Scientist: The target is proline dipeptidase pepQ from Acholeplasmataceae: MKYLKEQTEEKIVIQKSEFIGILYPIKNDEDINNSINDAKKRYPKATHYVTAWIRGAKAEYASSNDDGEPARTAGYPALDVLMHHEVTDILIVIIRYFGGIKLGAGGLTRAYRSSCVEVLKKAKFYNKVFASKYEIIFSYNLIDTIEHLLSDNVTYVKKDYLDKVKYEIVFLNNDLSLLDNIKHQIEVKELPKEELYIDL

The starting minibinder is: EKELTEEQKNFLRLFPYHLDNFLFYYRLYFLNGSSSNSSDDDDDFDDLFDDFDDDDYFDEDDVLFFFDAFLRRLRFFAEQYDEIFIKQ

Colleague: All structures and binding effects here are computed predictions, not measurements.

Scientist: The first step is N21L+F58V. Binder N21 hydrogen-bonds to target R72 and touches target Y76, while binder F58 rests on target A105, G106 and T109. Is this variant expected to bind less well than the starting design, our reference?

Colleague: Yes, weaker binding is predicted, so the reference stays. No reliable bound structure emerges. Losing the hydrogen bond or the ring's broad contact could each be responsible.

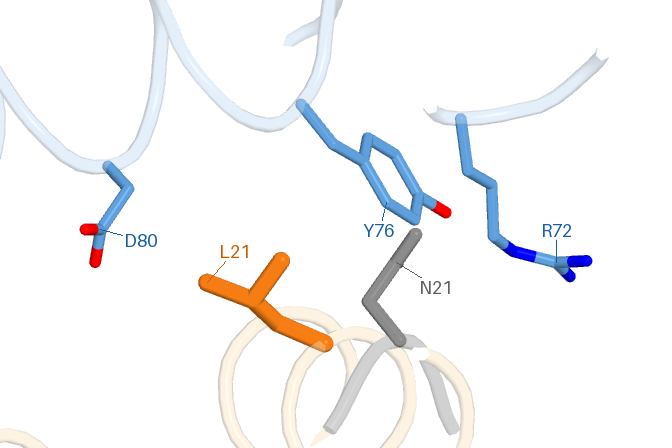
N21L near target R72, Y76 and D80, with the old side chain gray, the new one orange and target residues blue. Throughout, dashed lines are the polar contacts of just the one model drawn; a bond that most other predictions lack is treated as absent in the text.

Scientist: In N10Y+F24I+F52I, binder N10 starts out hydrogen-bonded to target Y61, F24 lies against target R72, and F52 meets target P70, T73 and A105. Do these replacements improve the fit?

Colleague: No, predicted binding worsens, and they are dropped. The binder's placement is uncertain, so blame cannot be assigned, though tyrosine may be too bulky for the asparagine's site.

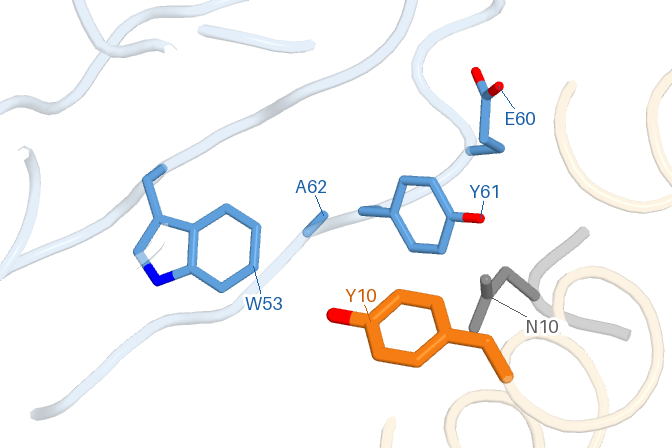
N10Y near target W53, E60, Y61 and A62.

Scientist: F52T+F65Y changes that same F52, along with binder F65, which leans on target R113. Would it hurt the binder's predicted grip?

Colleague: No, the modelled grip improves, making this the reference. T52 has no lasting contact, Y65 still meets target R113, and binder F76 leaves target A59. The ring at 52 appears dispensable, but the contacts don't explain the gain.

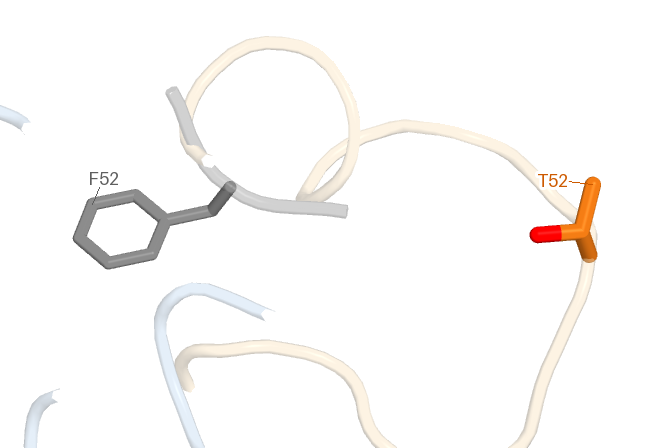
F52T, with the old binder overlaid on the new pose and no target residue close enough to draw.

Scientist: Binder N21 bonds to target R72 and touches target Y76, while D59 grazes target R110. Does N21M+D59I hurt or help?

Colleague: It is predicted to hurt badly and is discarded. There is no trustworthy structure, but both variants with a nonpolar residue at 21 lose ground. That suggests the hydrogen bond matters, although neither isolates it.

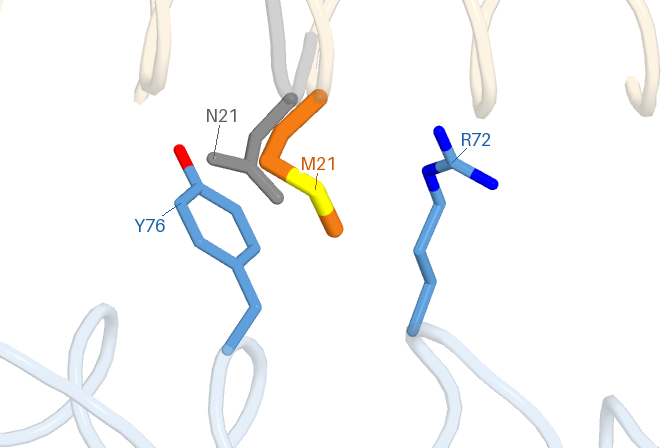
N21M near target R72 and Y76.

Scientist: Binder D62 forms salt bridges with target R110 and R113, and binder Y65 rests on the latter. Is D62W+Y65D favourable?

Colleague: No, it is computed to be highly unfavourable, so the reference stands. The new contacts cannot be placed. Removing both a charge partner and a ring from these arginines is a plausible cause.

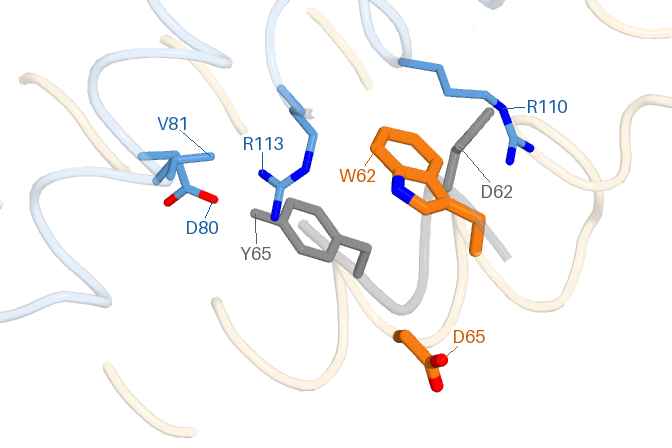
D62W+Y65D near target D80, V81, R110 and R113.

Scientist: Binder F66 touches target T109. Is F66Y expected to bind less well than the reference?

Colleague: No, better binding is predicted, and it becomes the reference. Y66 lies against target P77 and D80. Binder D56 gains a backbone hydrogen bond with target G107, and binder R73 bonds to target D80's backbone. The added hydroxyl may favor a ring position near that polar residue, settling neighbouring contacts.

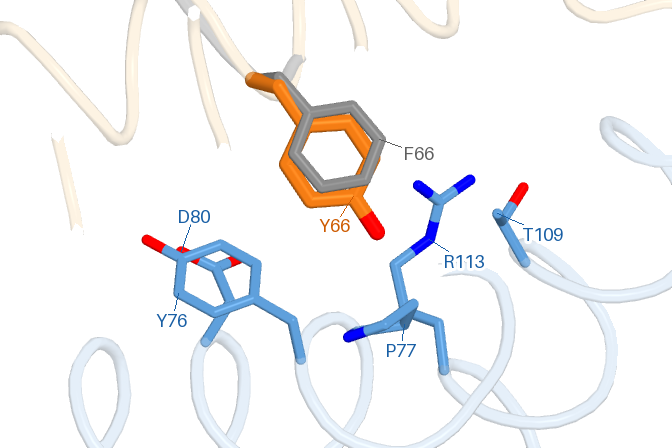
F66Y near target Y76, P77, D80, T109 and R113.

Scientist: Binder L14 sits against target E60 and A62, and T52 now touches target G104. Does L14H+T52D improve complementarity?

Colleague: No, predicted binding is far worse, and neither is kept. No dependable complex emerges. Histidine may fit the leucine's site poorly, or another negative charge may disturb the binder's acidic loop.

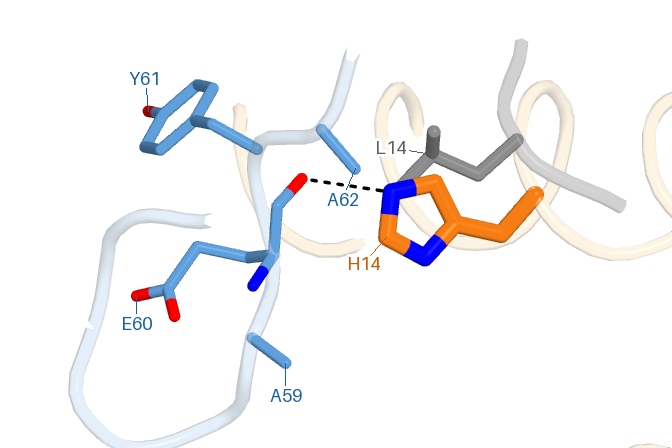
L14H near target A59, E60, Y61 and A62.

Scientist: Binder D51 brushes target K102, D68 has no steady partner, and A69 just reaches target D80. Would D51K+D68N+A69S loosen the modelled grip?

Colleague: No, it is predicted to tighten it, and all three join the reference. S69 hydrogen-bonds to target D80, while binder R73 loses its salt bridge and hydrogen bond there. K51 and N68 make no steady contacts. The serine's small hydroxyl plausibly suits the carboxylate, but the reduced negative charge could also contribute.

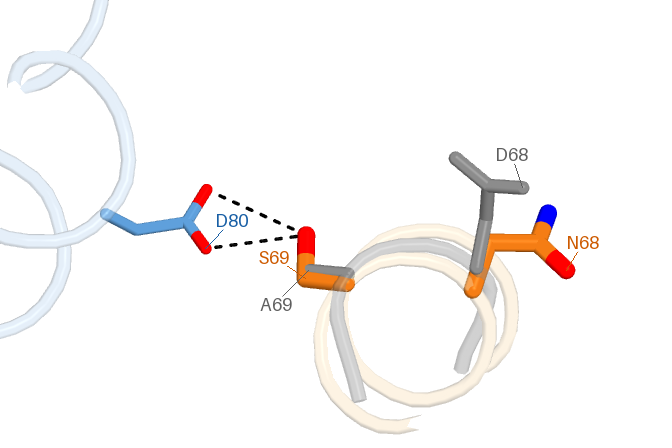
A69S+D68N, shown with target D80.

Scientist: Binder P16, in the first helix, has no stable target contact, and D53 skims target K102. Say whether P16D+D53N hurts or helps.

Colleague: It helps in the prediction and becomes the reference. Neither new residue holds the target. Elsewhere, binder N10 bonds to target E60's backbone, binder R72 meets target H84, and F76 regains target A59. Binder E7 loses both its salt bridge to target K58 and its repulsive approach to target E60. Removing proline may let the helix settle differently, though its effect isn't isolated.

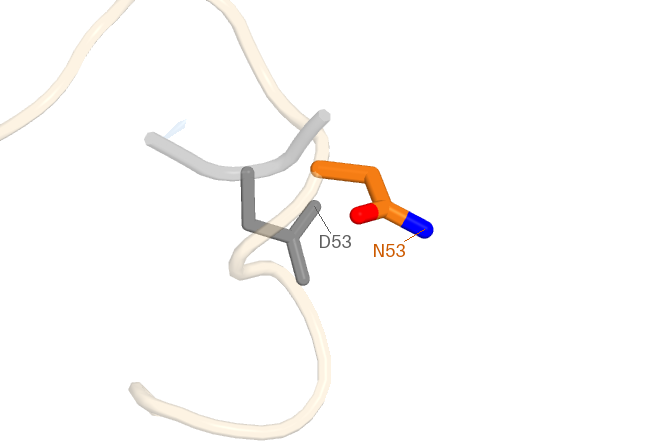
D53N, with the old binder overlaid on the new pose and no target residue within drawing range.

Scientist: Binder L48, in the second helix, contacts target P70 and A105. Is L48V a favourable change?

Colleague: It is predicted to be neutral, so L48 stays. Valine only grazes target A105, suggesting that leucine's longer reach adds little.

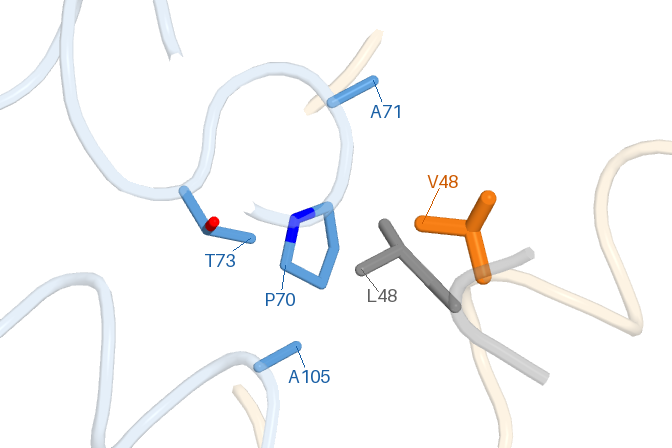
L48V near target P70, A71, T73 and A105.

Scientist: Binder loop residue D55 has no regular partner. Is D55E expected to bind less well?

Colleague: No, comparable binding is expected, and the reference is unchanged. E55 makes a hydrogen bond involving backbone with target R110, apparently with little net benefit.

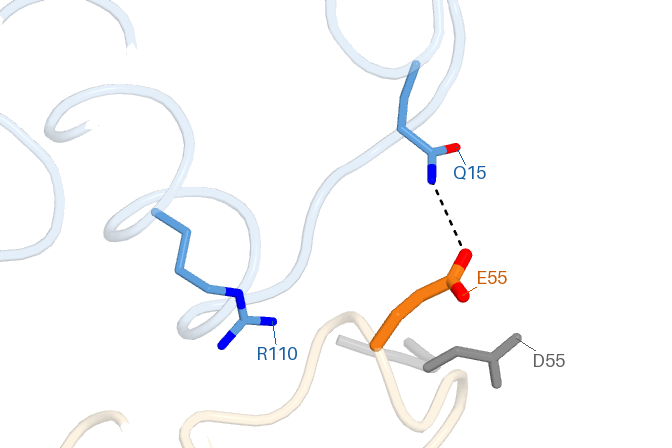
D55E near target Q15 and R110, with the old binder overlaid on the new pose.

Scientist: Binder D20 and D59 lightly touch target R72 and R110, respectively. Does D20K+D59E improve the interface?

Colleague: No, modelled binding worsens, and the pair is dropped. Both contacts stay marginal. Binder D55 gains a backbone bond with target G107, while L48 leaves target P70. Lysine beside arginine may be repulsive, but D59E could share the blame.

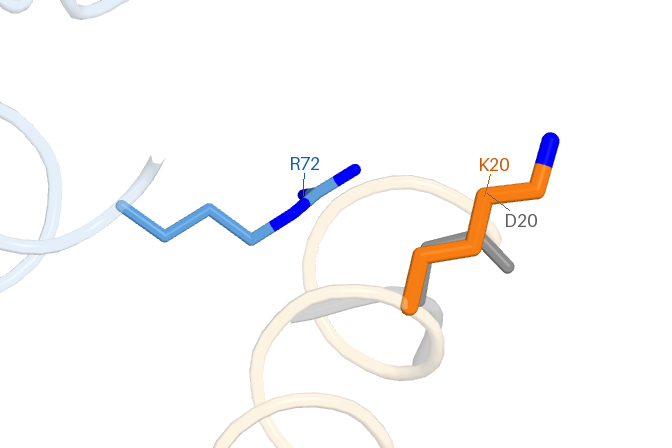
D20K near target R72.

Scientist: Binder L48 rests on target P70 and A105, and binder R72 on target H84. Would L48S+R72K weaken the computed hold?

Colleague: No, predicted binding holds steady, and the reference stays. S48 loses those contacts, while K72 still touches target H84 and adds a hydrogen bond to it. Both effects may be small, or they may cancel.

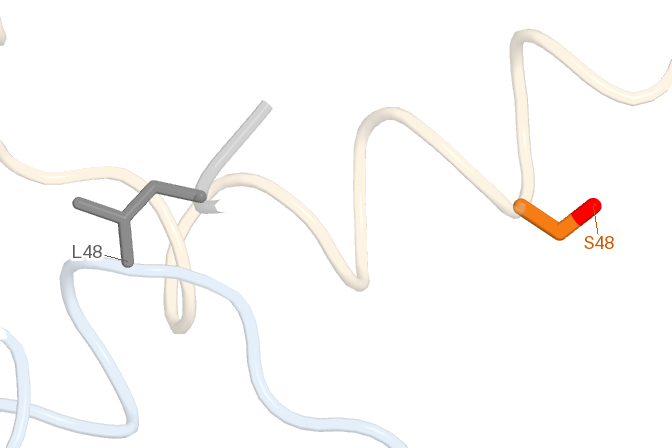
L48S, with the old binder overlaid on the new pose and no target residue near enough to show.

Scientist: Neither D47 nor V63 of the binder steadily touches the target. Does D47E+V63L hurt or help?

Colleague: Neither, by prediction, so it isn't carried forward. Both remain without a steady partner, which probably explains why these conservative replacements matter little.

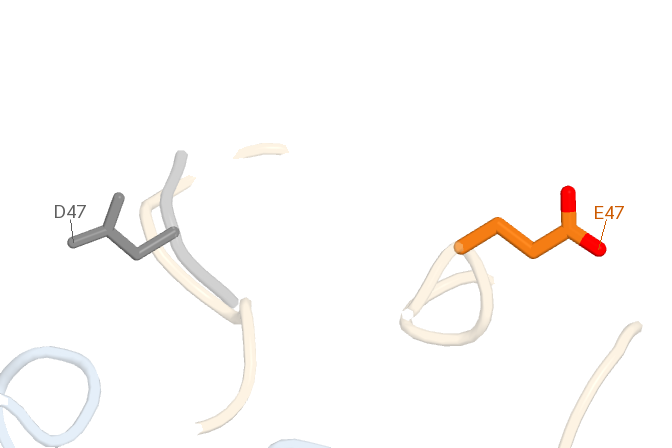
D47E, with the old binder overlaid on the new pose and no target residue close enough to draw.

Scientist: Binder D43 has no lasting contact, and Y57 brushes target G106 and R110. Is D43K+Y57K favourable?

Colleague: It is computed to be neutral, leaving the reference in place. K43 stays free, K57 makes a hydrogen bond involving backbone with target R110, and binder F49 reaches target A105. These peripheral contacts seem to add little.

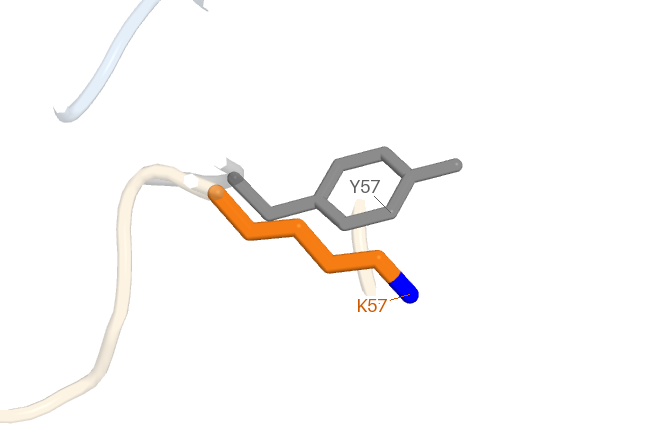
Y57K, with no target residue close enough to draw.

Scientist: D20K+D59E+R72F revisits the binder acids near target R72 and R110, and also replaces the binder's own R72, which lies on target H84. Is this variant expected to bind less well than the reference?

Colleague: Yes, far weaker binding is predicted, and it is discarded. K20 still grazes target R72, E59 has no steady contact, and F72 rests on target E86 instead. Binder R73 regains its salt bridge with target D80, while D56 leaves target G104. Since D20K+D59E alone does less harm, R72F seems to add damage here, perhaps because a rigid ring fits poorly beside target H84.

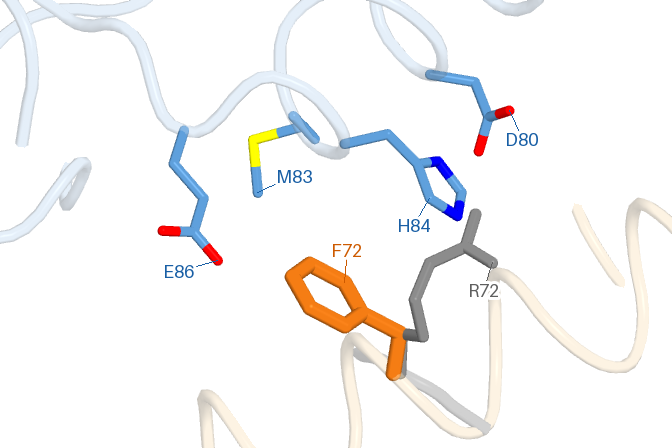
R72F near target D80, M83, H84 and E86.

Scientist: Binder L28 just reaches target A105, and binder R72 contacts target H84. Does L28M+R72L improve complementarity?

Colleague: No, predicted binding is about the same, and the reference stays. M28 skims target A71 and A105, L72 keeps target H84, and binder L48 leaves target P70. Positive charge at binder position 72 appears unnecessary.

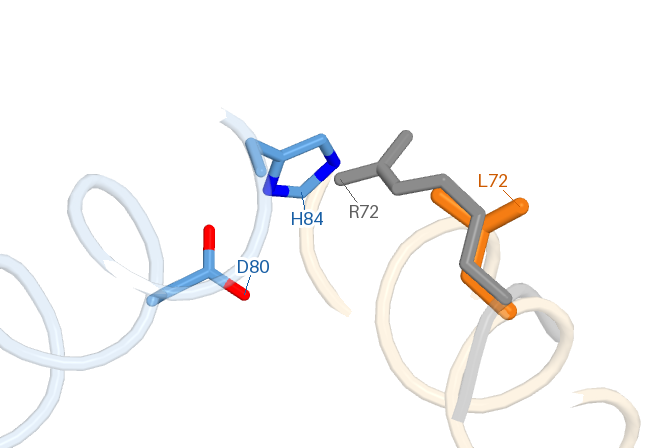
R72L near target D80 and H84.

Scientist: Which design is best overall?

Colleague: The reference reached with P16D+D53N, which is predicted to bind far better than the start. It carries P16D+D51K+F52T+D53N+F65Y+F66Y+D68N+A69S: EKELTEEQKNFLRLFDYHLDNFLFYYRLYFLNGSSSNSSDDDDDFDDLFDKTNDDDYFDEDDVLYYFNSFLRRLRFFAEQYDEIFIKQ

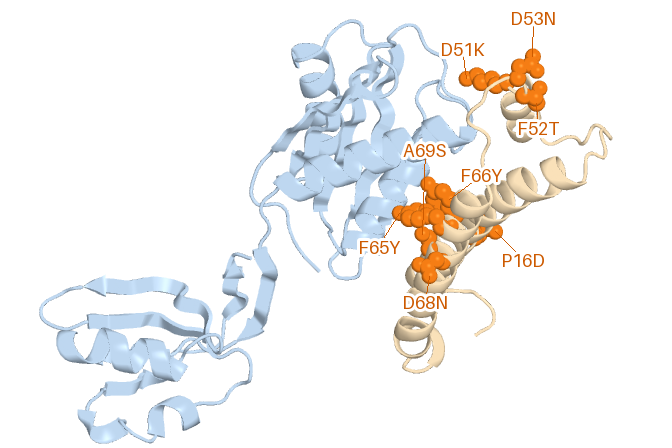
The final complex, with the target pale blue, the binder pale orange and side chains that differ from the start as orange spheres.

Scientist: What does this target want from a binder?

Colleague: The predictions favor a first helix combining rings with hydrogen-bonding groups. Binder Y17, H18, N21, F24 and Y25 gather around target R72 and Y76, while N10 and L14 meet target E60 and Y61. In the binder's loop, D56 and F58 cover the glycine-rich stretch from target G104 to T109.

On the third helix, they favor an acid at 62 facing target R110, a ring at 65 against target R113, and hydroxyl-bearing Y65, Y66 and S69 around target D80. Only F66Y shows its benefit in isolation. Binder position 72 accepts arginine, lysine or leucine against target H84, and 48 tolerates smaller residues.

They disfavor nonpolar replacements at binder 21, removing D62 and Y65 together, L14H+T52D, N10Y+F24I+F52I, and D20K+D59E, especially with phenylalanine at 72. Those warnings come from combined replacements, so each residue's share remains uncertain.